The target is phospholipase A2 from Xylocopa appendiculata circumvolans.

Target sequence: IIFVGTKWCGNGNVAEGPEDLGSLKETDACCREHDMCPDLIEAGQSKHGLTNTASYTRLNCACDEKFYNCLKNSSETGSGAVRFTYFTLLGTMCYRNEHPLICVKKGWFSCSKYELDQSQPKRYQWFDVSSNFAFPRMLT

Starting antibody Fv: VH: QVQLVQSGAEVKKPGSSVKVSCKASGYTSTDGLVSWVRQAPGQGLEWIGGIFTEDGYTNYNAKFQGRVTITVDKSTTTAYMELSSLRSEDTAVYFCARFEYTDENGYTMVWGQGTTVTVSS VL: DIQMTQSPSSLSASVGDRVTITCKASQSVLNALAWYQQKPGKAPKFLIYARSSPHSGVPDRFSGSGSGTDFTLTISSLQPEDFATYFCQQLLSLPETFGQGTKLEIK

Modelled complex:
């Protein structure tokens, strides 16, 4: 699926090369860089000791954070729509090498507050990405 | 709590235009998707178009392209849908719906009460 | 366009029954699917987005599951007030599209 006015936003691309951008140049450049993420796990595949059980590709959190900020910093009409679709409608998760999260406040059914446990070594783990954060929340 | 209040019922002649308003109150996020949907008597739901409230990016169902304009006025928190060149088959209840996410409420979709538009000569 | 097909088109069930309604997309919509309840003469009421917990104010007997192309709405113990038409909607691809609806009748 490709957003109108872009060649790189959506599933795949219709560009003739890396320099080929649609009419929404700022938005499409953000999508192009995101599509070129070098660290990803395709649907059903395993990497870094993680298994992607989703029906879609999940990326290293650095790629998604850069994508979010790229779209947020653009005033081009369409950048907000792409950002809302990816980070809010899709409810995506990403992964990164980070200190494990530890529950510091319990709720009735689950943990209500997490903090990084810097006393333990970093490991790859999943993080929930939301429209309101530059840093994703962890889901276990 | 977010609520959507729509403008009142309208009776229109073929060839005219209608502009339906959708005012949000209790709004908690700048990022939202407002969709306009209609339901003809005894029929299912048909998407007309939508607008992303932060940047004003619009999309329209091709069936209505060229006849529909969707806008938002951020200062009044009101979305508008204008449908021109009305025909008898445009007779329906027109709904606005706002989809958003907030930390307090999670995912929410709120519907307006509906606006009946009747097109007859 | 992504076509949404609901099954069944209608069904009858008794209070206390477990009811499932399915929605199939012609292409993957990932997790971008919403479920609604609509009673005659009323606006649709939002129930669930994707496979999340029900929205605040929606009874916990409602649950959603699935992703990609196949989605299911489940009512674990049917109540008299659950008589309504249920719709799914995909929000990933433009145009947004709705299922044709499932009319749930209580015996």
């Amino acid at each position: 699926i490709i957003f109108v006015g872009t060649k790189w936003c959506g599933n795949g691309n219709v560009a003739e090369g890396p320099e080929d951008l649609g009419s929404l140049k700022e938005t499409d450049a953000c999508c192009r860089e995101h599509d070129m993420c070098p660290d990803l796990i395709e649907a059903g595949q395993s990497k870094h000791g993680l298994t992607n059980t989703a029906s879609y590709t999940r990326l290293n959190c650095a790629c998604d954070e850069k994508f979010y900020n790229c779209l947020k910093n653009s005033s081009e009409t369409g950048s907000g729509a792409v950002r809302f679709t990816y980070f809010t409608l899709l409810g995506t998760m990403c992964y990164r090498n980070e200190h494990p999260l530890i529950c510091v406040k319990k709720g009735w059914f689950s943990c209500s507050k997490y903090e990084l446990d810097q006393s333990q070594p970093k490991r790859y783990q999943w993080f929930d990405v939301s429209s309101n954060f530059a840093f994703p929340r962890m889901l276990t | 709590q977010v609520q959507l209040v729509q403008s009142g019922a309208e009776v229109k002649k073929p060839g005219s235009s209608v502009k339906v308003s959708c005012k949000a109150s209790g709004y908690t996020s700048t990022d939202g998707l407002v969709s306009w949907v209609r339901q003809a008597p005894g029929q299912g739901l048909e998407w007309i178009g939508g607008i992303f409230t932060e940047d004003g990016y619009t999309n329209y169902n091709a069936k209505f392209q060229g006849r529909v304009t969707i806008t938002v006025d951020k200062s009044t928190t009101t979305a508008y849908m204008e449908l021109s060149s009305l025909r008898s088959e445009d007779t329906a209840v027109y709904f606005c719906a706002r989809f958003e996410y907030t930390d307090e409420n999670g995912y929410t979709m709120v519907w307006g009460q509906g606006t009946t538009v009747t097109v007859s000569s | 366009d992504i076509q949404m097909t609901q099954s069944p088109s209608s069904l009858s069930a008794s209070v206390g029954d477990r009811v499932t309604i399915t929605c199939k997309a012609s292409q993957s919509v990932l997790n971008a699917l919403a479920w609604y309840q609509q009673k005659p003469g009323k606006a649709p009421k939002f129930l669930i987005y994707a496979r999340s917990s029900p929205h605040s104010g929606v009874p916990d007997r409602f649950s959603g599951s699935g992703s990609g192309t196949d989605f299911t709405l489940t009512i674990s113990s049917l109540q008299p007030e659950d008589f309504a038409t249920y719709f799914c909607q995909q929000l990933l691809s433009l145009p947004e599209t709705f299922g044709q609806g499932t009319k749930l009748e209580i015996k």

Every structure and binding outcome described here is a computed prediction, not an experimental measurement.

## Trial 1: VH 52 and VL 32

VH F52Y and VL A32V (numbered sequentially along each chain) are together predicted to strengthen binding slightly, and this design becomes the reference. In CDR-H2, VH Tyr52 keeps the ring contact with target Ala81 and Phe84, and its hydroxyl adds a hydrogen bond to target Thr85. In CDR-L1, VL Ala32 only grazes target Leu89, whereas the larger valine rests against both Leu89 and Leu90, although VL Leu91 and Leu92 lose their contacts with that pair. Either mutation could account for the gain.

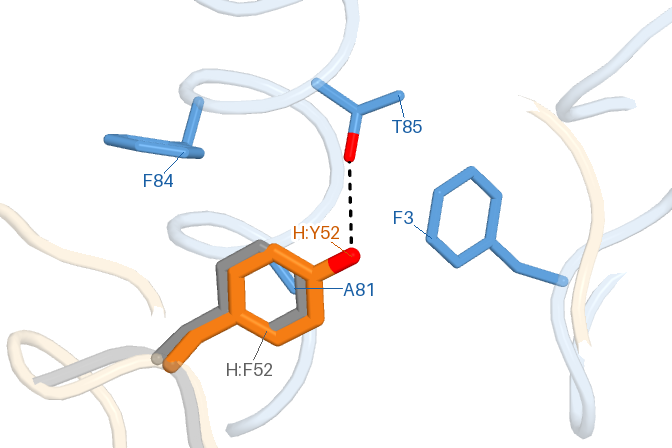
VH F52Y beside target Ala81, Phe84 and Thr85, with the old side chain gray, the new one orange and target residues blue. Throughout, dashed lines are the polar contacts of just the one model drawn; the text follows the consensus of the predictions, so the two can differ.

## Trial 2: VH 101

VH Y101L leaves predicted affinity about the same and is not kept. In CDR-H3, the tyrosine only brushes target Thr88, while leucine settles against target Thr88, Ser130 and Ser131. Nearby, VH Glu104 gains a salt bridge to target Arg137. However, VH Tyr52 and Tyr107 lose their hydrogen bonds to the target, so gains and losses may cancel.

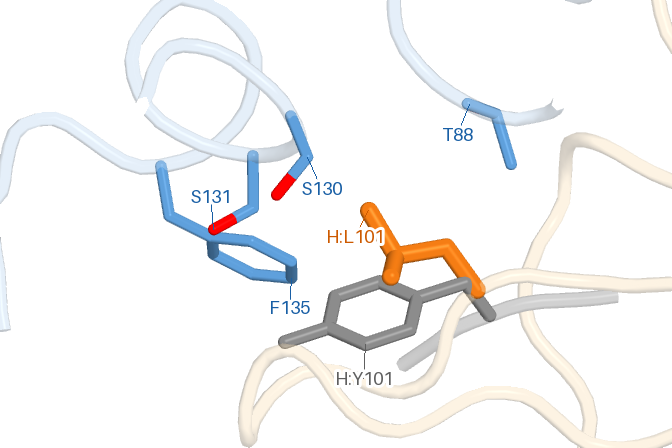
VH Y101L with target Thr88, Ser130, Ser131 and Phe135.

## Trial 3: VH 52, 100, 103 and VL 49

With VH Y52S, E100V and D103F plus VL Y49I, the design is predicted to bind far more weakly. No reliable bound arrangement emerges, so only the old contacts offer clues. Serine lacks the ring that VH Tyr52 lays against target Ala81 and Phe84, and isoleucine lacks the hydroxyl that lets VL Tyr49 hydrogen-bond to the backbone of target Leu89. Both are plausible costs, but neither is isolated.

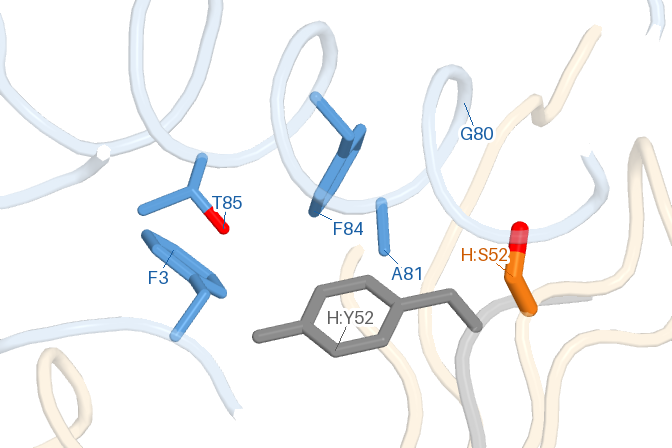
VH Y52S near target Ala81, Phe84 and Thr85.

## Trial 4: VH 32 and 101

Predicted affinity is much lower with VH G32A and Y101L. VH Leu101 still meets target Thr88, but VH Ala32 loses glycine's faint contact with target Phe84. The hydrogen bonds lost in trial 2 disappear again. Since Y101L alone is neutral, G32A is the likely cause. Glycine may permit a backbone shape or close fit that even a methyl group disturbs.

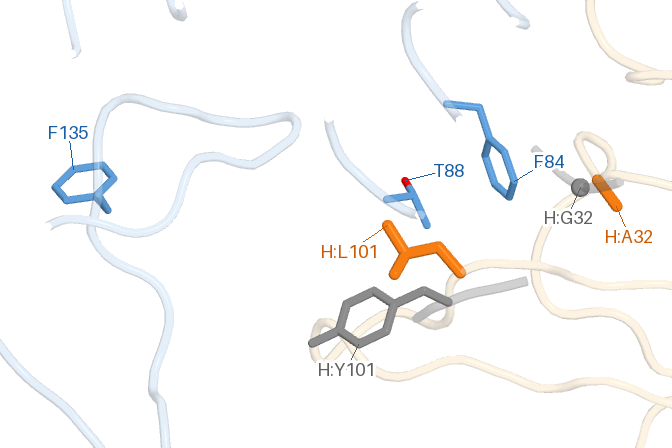
VH G32A and Y101L with target Phe84, Thr88 and Phe135.

## Trial 5: VH 52, 99, 103 and VL 93

Combining VH Y52V, F99L and D103E with VL S93F is predicted to weaken binding greatly. In the reference, VH Tyr52 and Phe99 both lie against target Phe84. VH Val52 reaches only target Ala81, and VH Leu99 scarcely meets target Phe84 or Leu89. VL Phe93 also loses serine's contact with target Ile1. New salt bridges from VH Glu103 and Glu104 to target Arg137 apparently cannot offset the poorer hydrophobic fit.

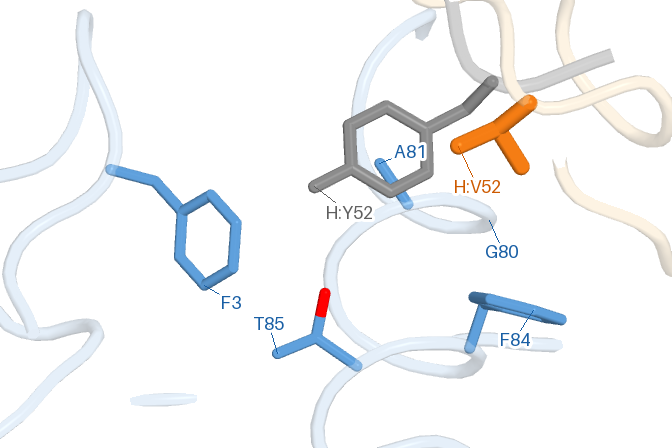
VH Y52V beside target Ala81, Phe84 and Thr85.

## Trial 6: VH 103

On its own, VH D103E makes little difference to predicted binding, and the reference stands. Glutamate keeps aspartate's charge and its contact with target Phe135. Elsewhere contacts are traded: VL Arg51 gains a hydrogen bond to the backbone of target Gly91, while VH Tyr57 loses its bond to that of target Val4. The drop in trial 5 therefore probably involves its other mutations.

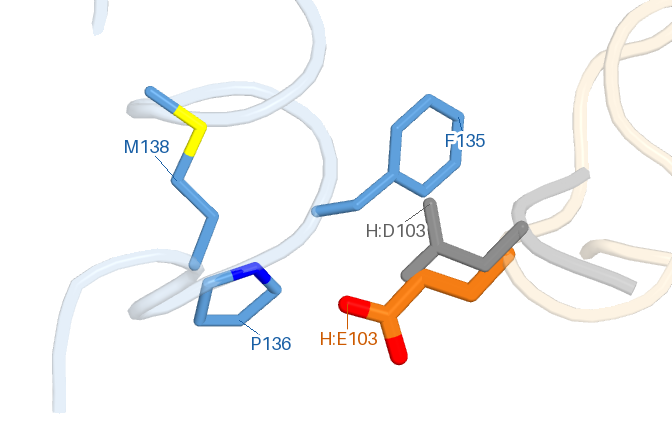
VH D103E with target Phe135, Pro136 and Met138.

## Trial 7: VH 32 and VL 30

The design carrying VH G32W and VL L30F is predicted to bind much more weakly. Its placement on the target is too uncertain to assign contacts. In the reference, VH Gly32 skims target Phe84, and VL Leu30 nestles against target Tyr56 and Leu90. Large rings could crowd either site. A lack of room at VH 32 would agree with trial 4, though L30F may contribute.

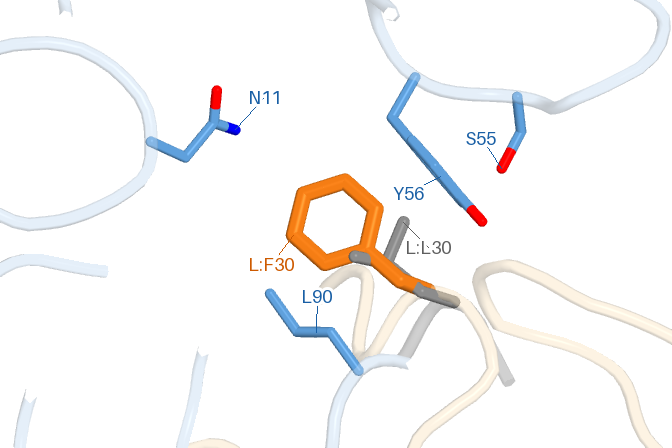
VL L30F near target Ser55, Tyr56 and Leu90.

## Trial 8: VH 31

VH D31I is predicted to weaken binding. In CDR-H1, the aspartate forms a salt bridge with target Arg83 and leans on target Phe84. Isoleucine preserves the Phe84 contact but has no charge to pair with arginine. The lost salt bridge is the simplest explanation, suggesting that an acid can be valuable right beside a hydrophobic patch.

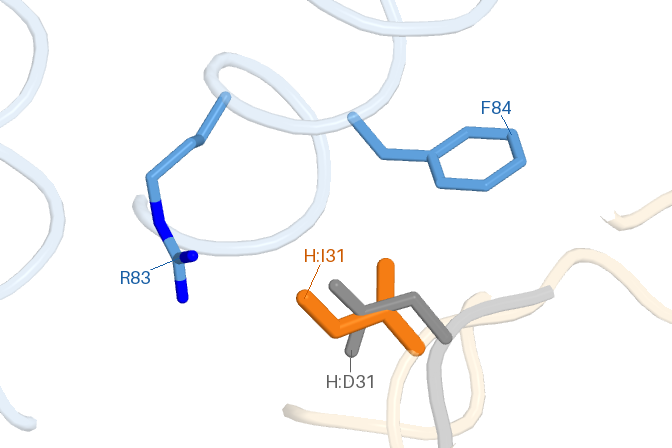
VH D31I next to target Arg83 and Phe84.

## Trial 9: VH 103, 104 and VL 30, 94

With VH D103E and E104D plus VL L30G and L94H, predicted affinity is probably lower. VH Glu103 stays against target Phe135, and neither VH 104 nor VL 94 has a lasting target contact before or after. Glycine at VL 30 removes the side chain that touches target Tyr56 and Leu90. That loss is the leading suspect, although it is not tested alone.

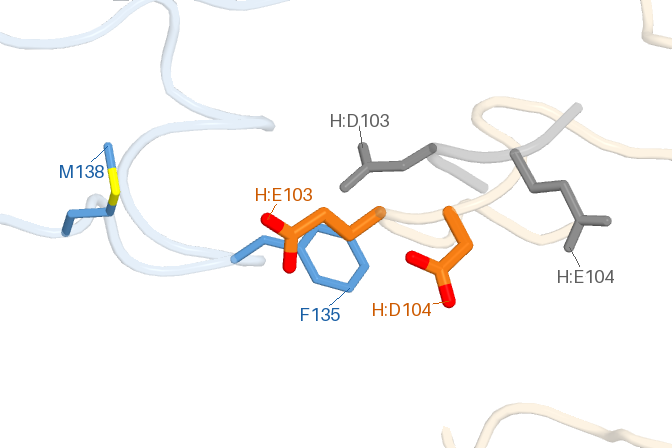
VH D103E and E104D with target Phe135 and Met138.

## Trial 10: VH 52 and VL 30

VH Y52I paired with VL L30I is predicted to weaken binding sharply. The modelled complex is too unreliable to show new contacts. Isoleucine is hydrophobic, but it branches close to the backbone and may mimic neither tyrosine against target Phe84 nor leucine against target Tyr56 and Leu90. Serine, valine and isoleucine at VH 52 all accompany large drops, which suggests a need for a ring, although each comes with other mutations.

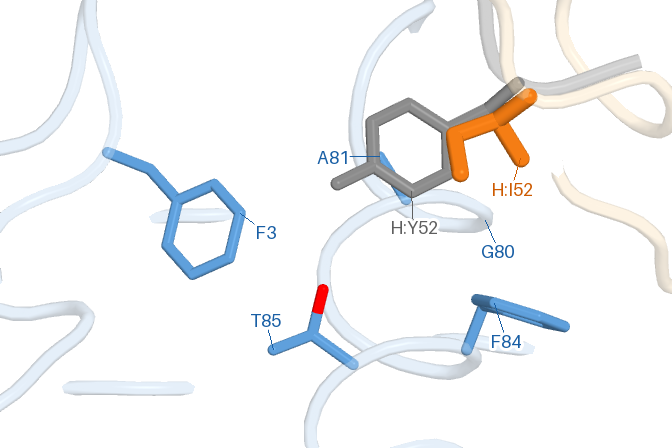
VH Y52I alongside target Ala81, Phe84 and Thr85.

## Trial 11: VL 52

Predicted affinity is lower with VL S52N. Neither serine nor asparagine at this CDR-L2 position holds a stable contact with the target, and elsewhere VH Tyr101 actually gains contact with target Thr88. The contacts do not explain this result.

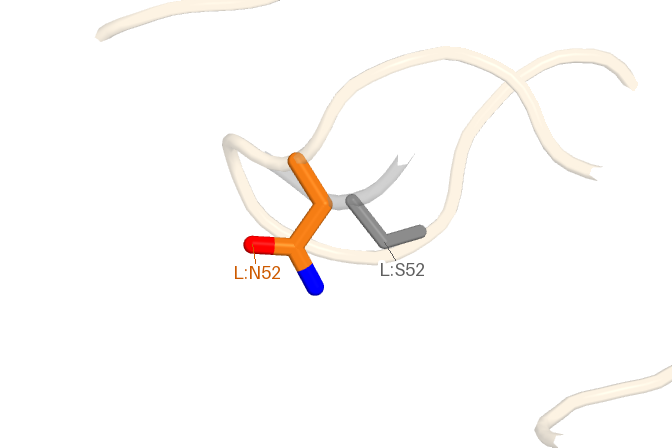
VL S52N, with no target residue near enough to be drawn.

## Trial 12: VL 93

VL S93N is predicted to bind about as tightly as the reference and is not carried forward. Both small polar side chains touch target Ile1 from CDR-L3. Other contacts shift without apparent net benefit, as when VH Tyr107 swaps its hydrogen bond from the backbone of target Thr88 to target Ser130.

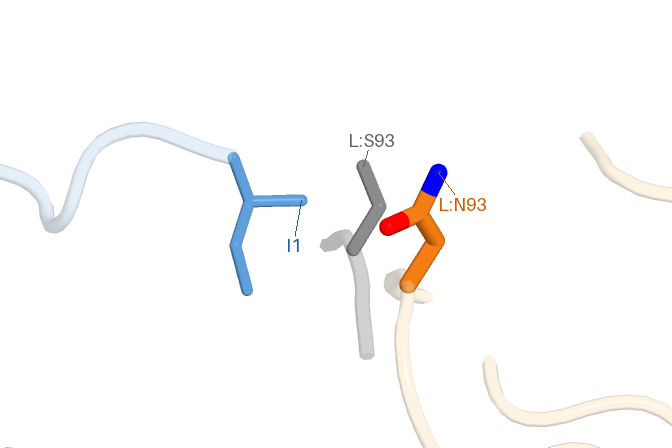
VL S93N beside target Ile1.

## Trial 13: VH 107

With VH Y107R, the design is predicted to bind slightly more tightly and becomes the reference. The tyrosine rests against target Thr88 and hydrogen-bonds to its backbone. Arginine keeps that bond and adds another to target Ser130, while VH Tyr101 closes in on target Thr88. Arginine's length and multiple donor groups may help by serving both partners at once.

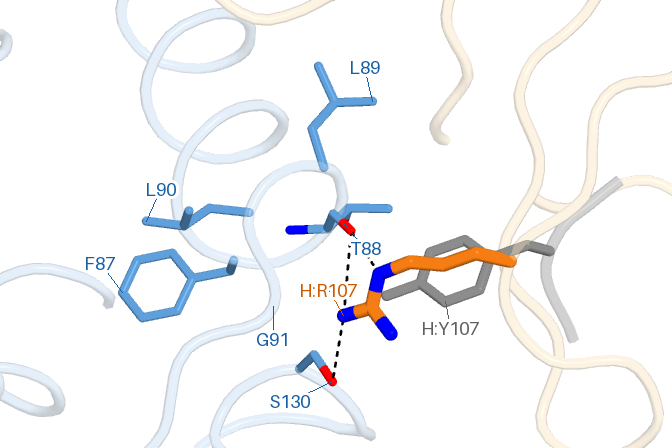
VH Y107R among target Phe87, Thr88, Leu89 and Ser130.

## Trial 14: VH 104

Predicted affinity is essentially unchanged by VH E104D, so the reference keeps glutamate. Neither acid engages the target consistently. Shortening a free side chain while preserving its charge would be expected to do little.

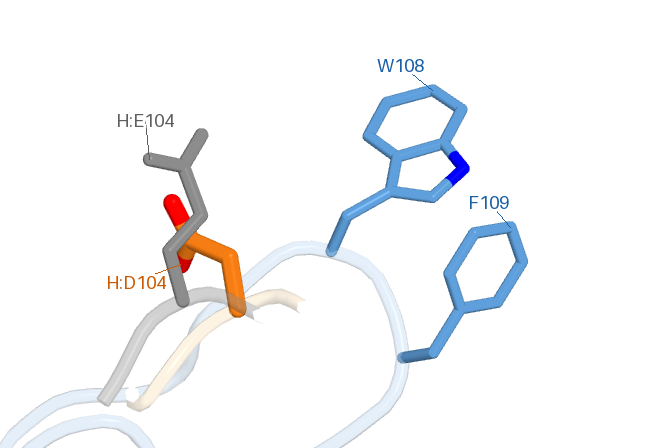
VH E104D with target Trp108 and Phe109.

## Trial 15: VH 54, 101, 103 and 104

Together, VH E54D, Y101L, D103E and E104D are predicted to strengthen binding, and all are kept. VH Asp54 retains the salt bridge to target Arg83 but gives up the one to target Lys72. VH Leu101 stays against target Thr88 and leaves target Ser130 and Ser131.

Further along, CDR-H3 engages more of the target. VH Asp104 fits against target Gly107, Phe109 and Ser112, hydrogen-bonds to the backbone of target Trp108 and Phe109, and bonds through its own backbone to target Ser110. VH Glu103 meets target Phe135, the backbones of VH Thr102 and Glu103 bond to target Arg137, and VH Asn105 bonds to target Asp128.

Y101L and D103E are each neutral in the earlier reference, as is E104D in trial 14. The mutations may cooperate to reposition the loop, but E54D is never tried alone, so the credit cannot be divided.

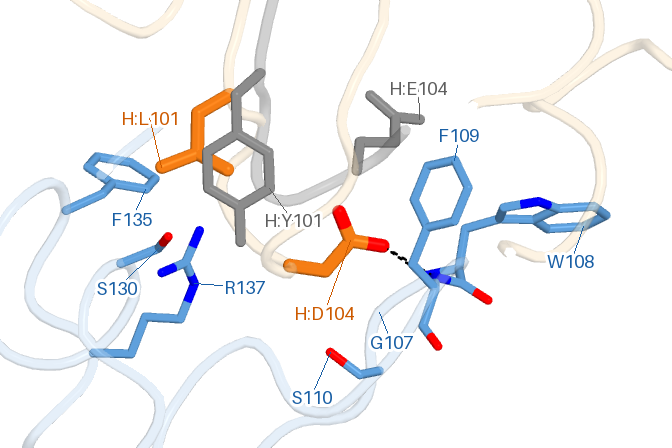
VH Y101L and E104D with target Gly107, Trp108, Phe109, Ser110, Ser130, Phe135 and Arg137.

## The final design

The design from trial 15 is the best overall and is predicted to bind far more tightly than the start, with moderate confidence in its modelled interface. It carries VH F52Y, E54D, Y101L, D103E, E104D and Y107R, plus VL A32V.

Final sequence: VH: QVQLVQSGAEVKKPGSSVKVSCKASGYTSTDGLVSWVRQAPGQGLEWIGGIYTDDGYTNYNAKFQGRVTITVDKSTTTAYMELSSLRSEDTAVYFCARFELTEDNGRTMVWGQGTTVTVSS VL: DIQMTQSPSSLSASVGDRVTITCKASQSVLNVLAWYQQKPGKAPKFLIYARSSPHSGVPDRFSGSGSGTDFTLTISSLQPEDFATYFCQQLLSLPETFGQGTKLEIK

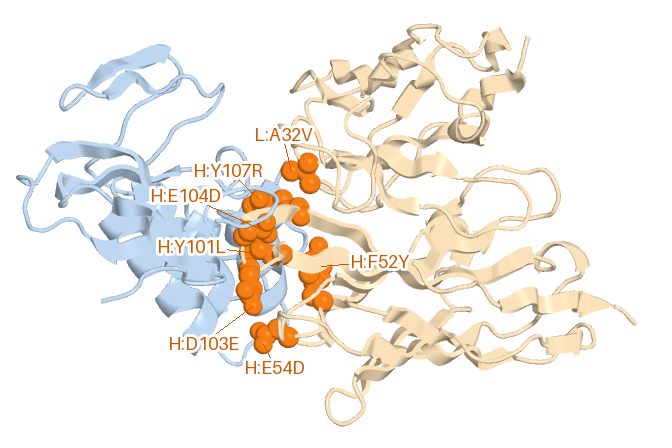
The whole final complex, with the target pale blue, the binder pale orange and side chains that differ from the start as orange spheres.

## What this target wants

The predictions favor hydrophobic cover for target Ala81, Phe84, Leu89 and Leu90, supplied by aromatic rings at VH 52, 57 and 99, leucines at VH 33 and VL 30, and valine at VL 32. The ring at VH 52 may matter more than its hydroxyl, whose bond to target Thr85 is absent from the final model.

Around this core, the favored design places acids at VH 31 and 54 against target Arg83. VH Asp55 hydrogen-bonds to the target backbone from Gly78 to Ala81, VL Tyr49 bonds to the backbone of target Leu89, and VH Arg107 links target Thr88 and Ser130. VH Asp104 extends the interface to the target loop around Trp108, but only alongside other mutations.

The predictions argue against enlarging VH Gly32 or replacing VH Asp31 with a hydrophobic residue and, less directly, against removing the rings at VH 52 and 99 or replacing VL Leu30. Even a position without direct contact, such as VL Ser52, is not necessarily free to change.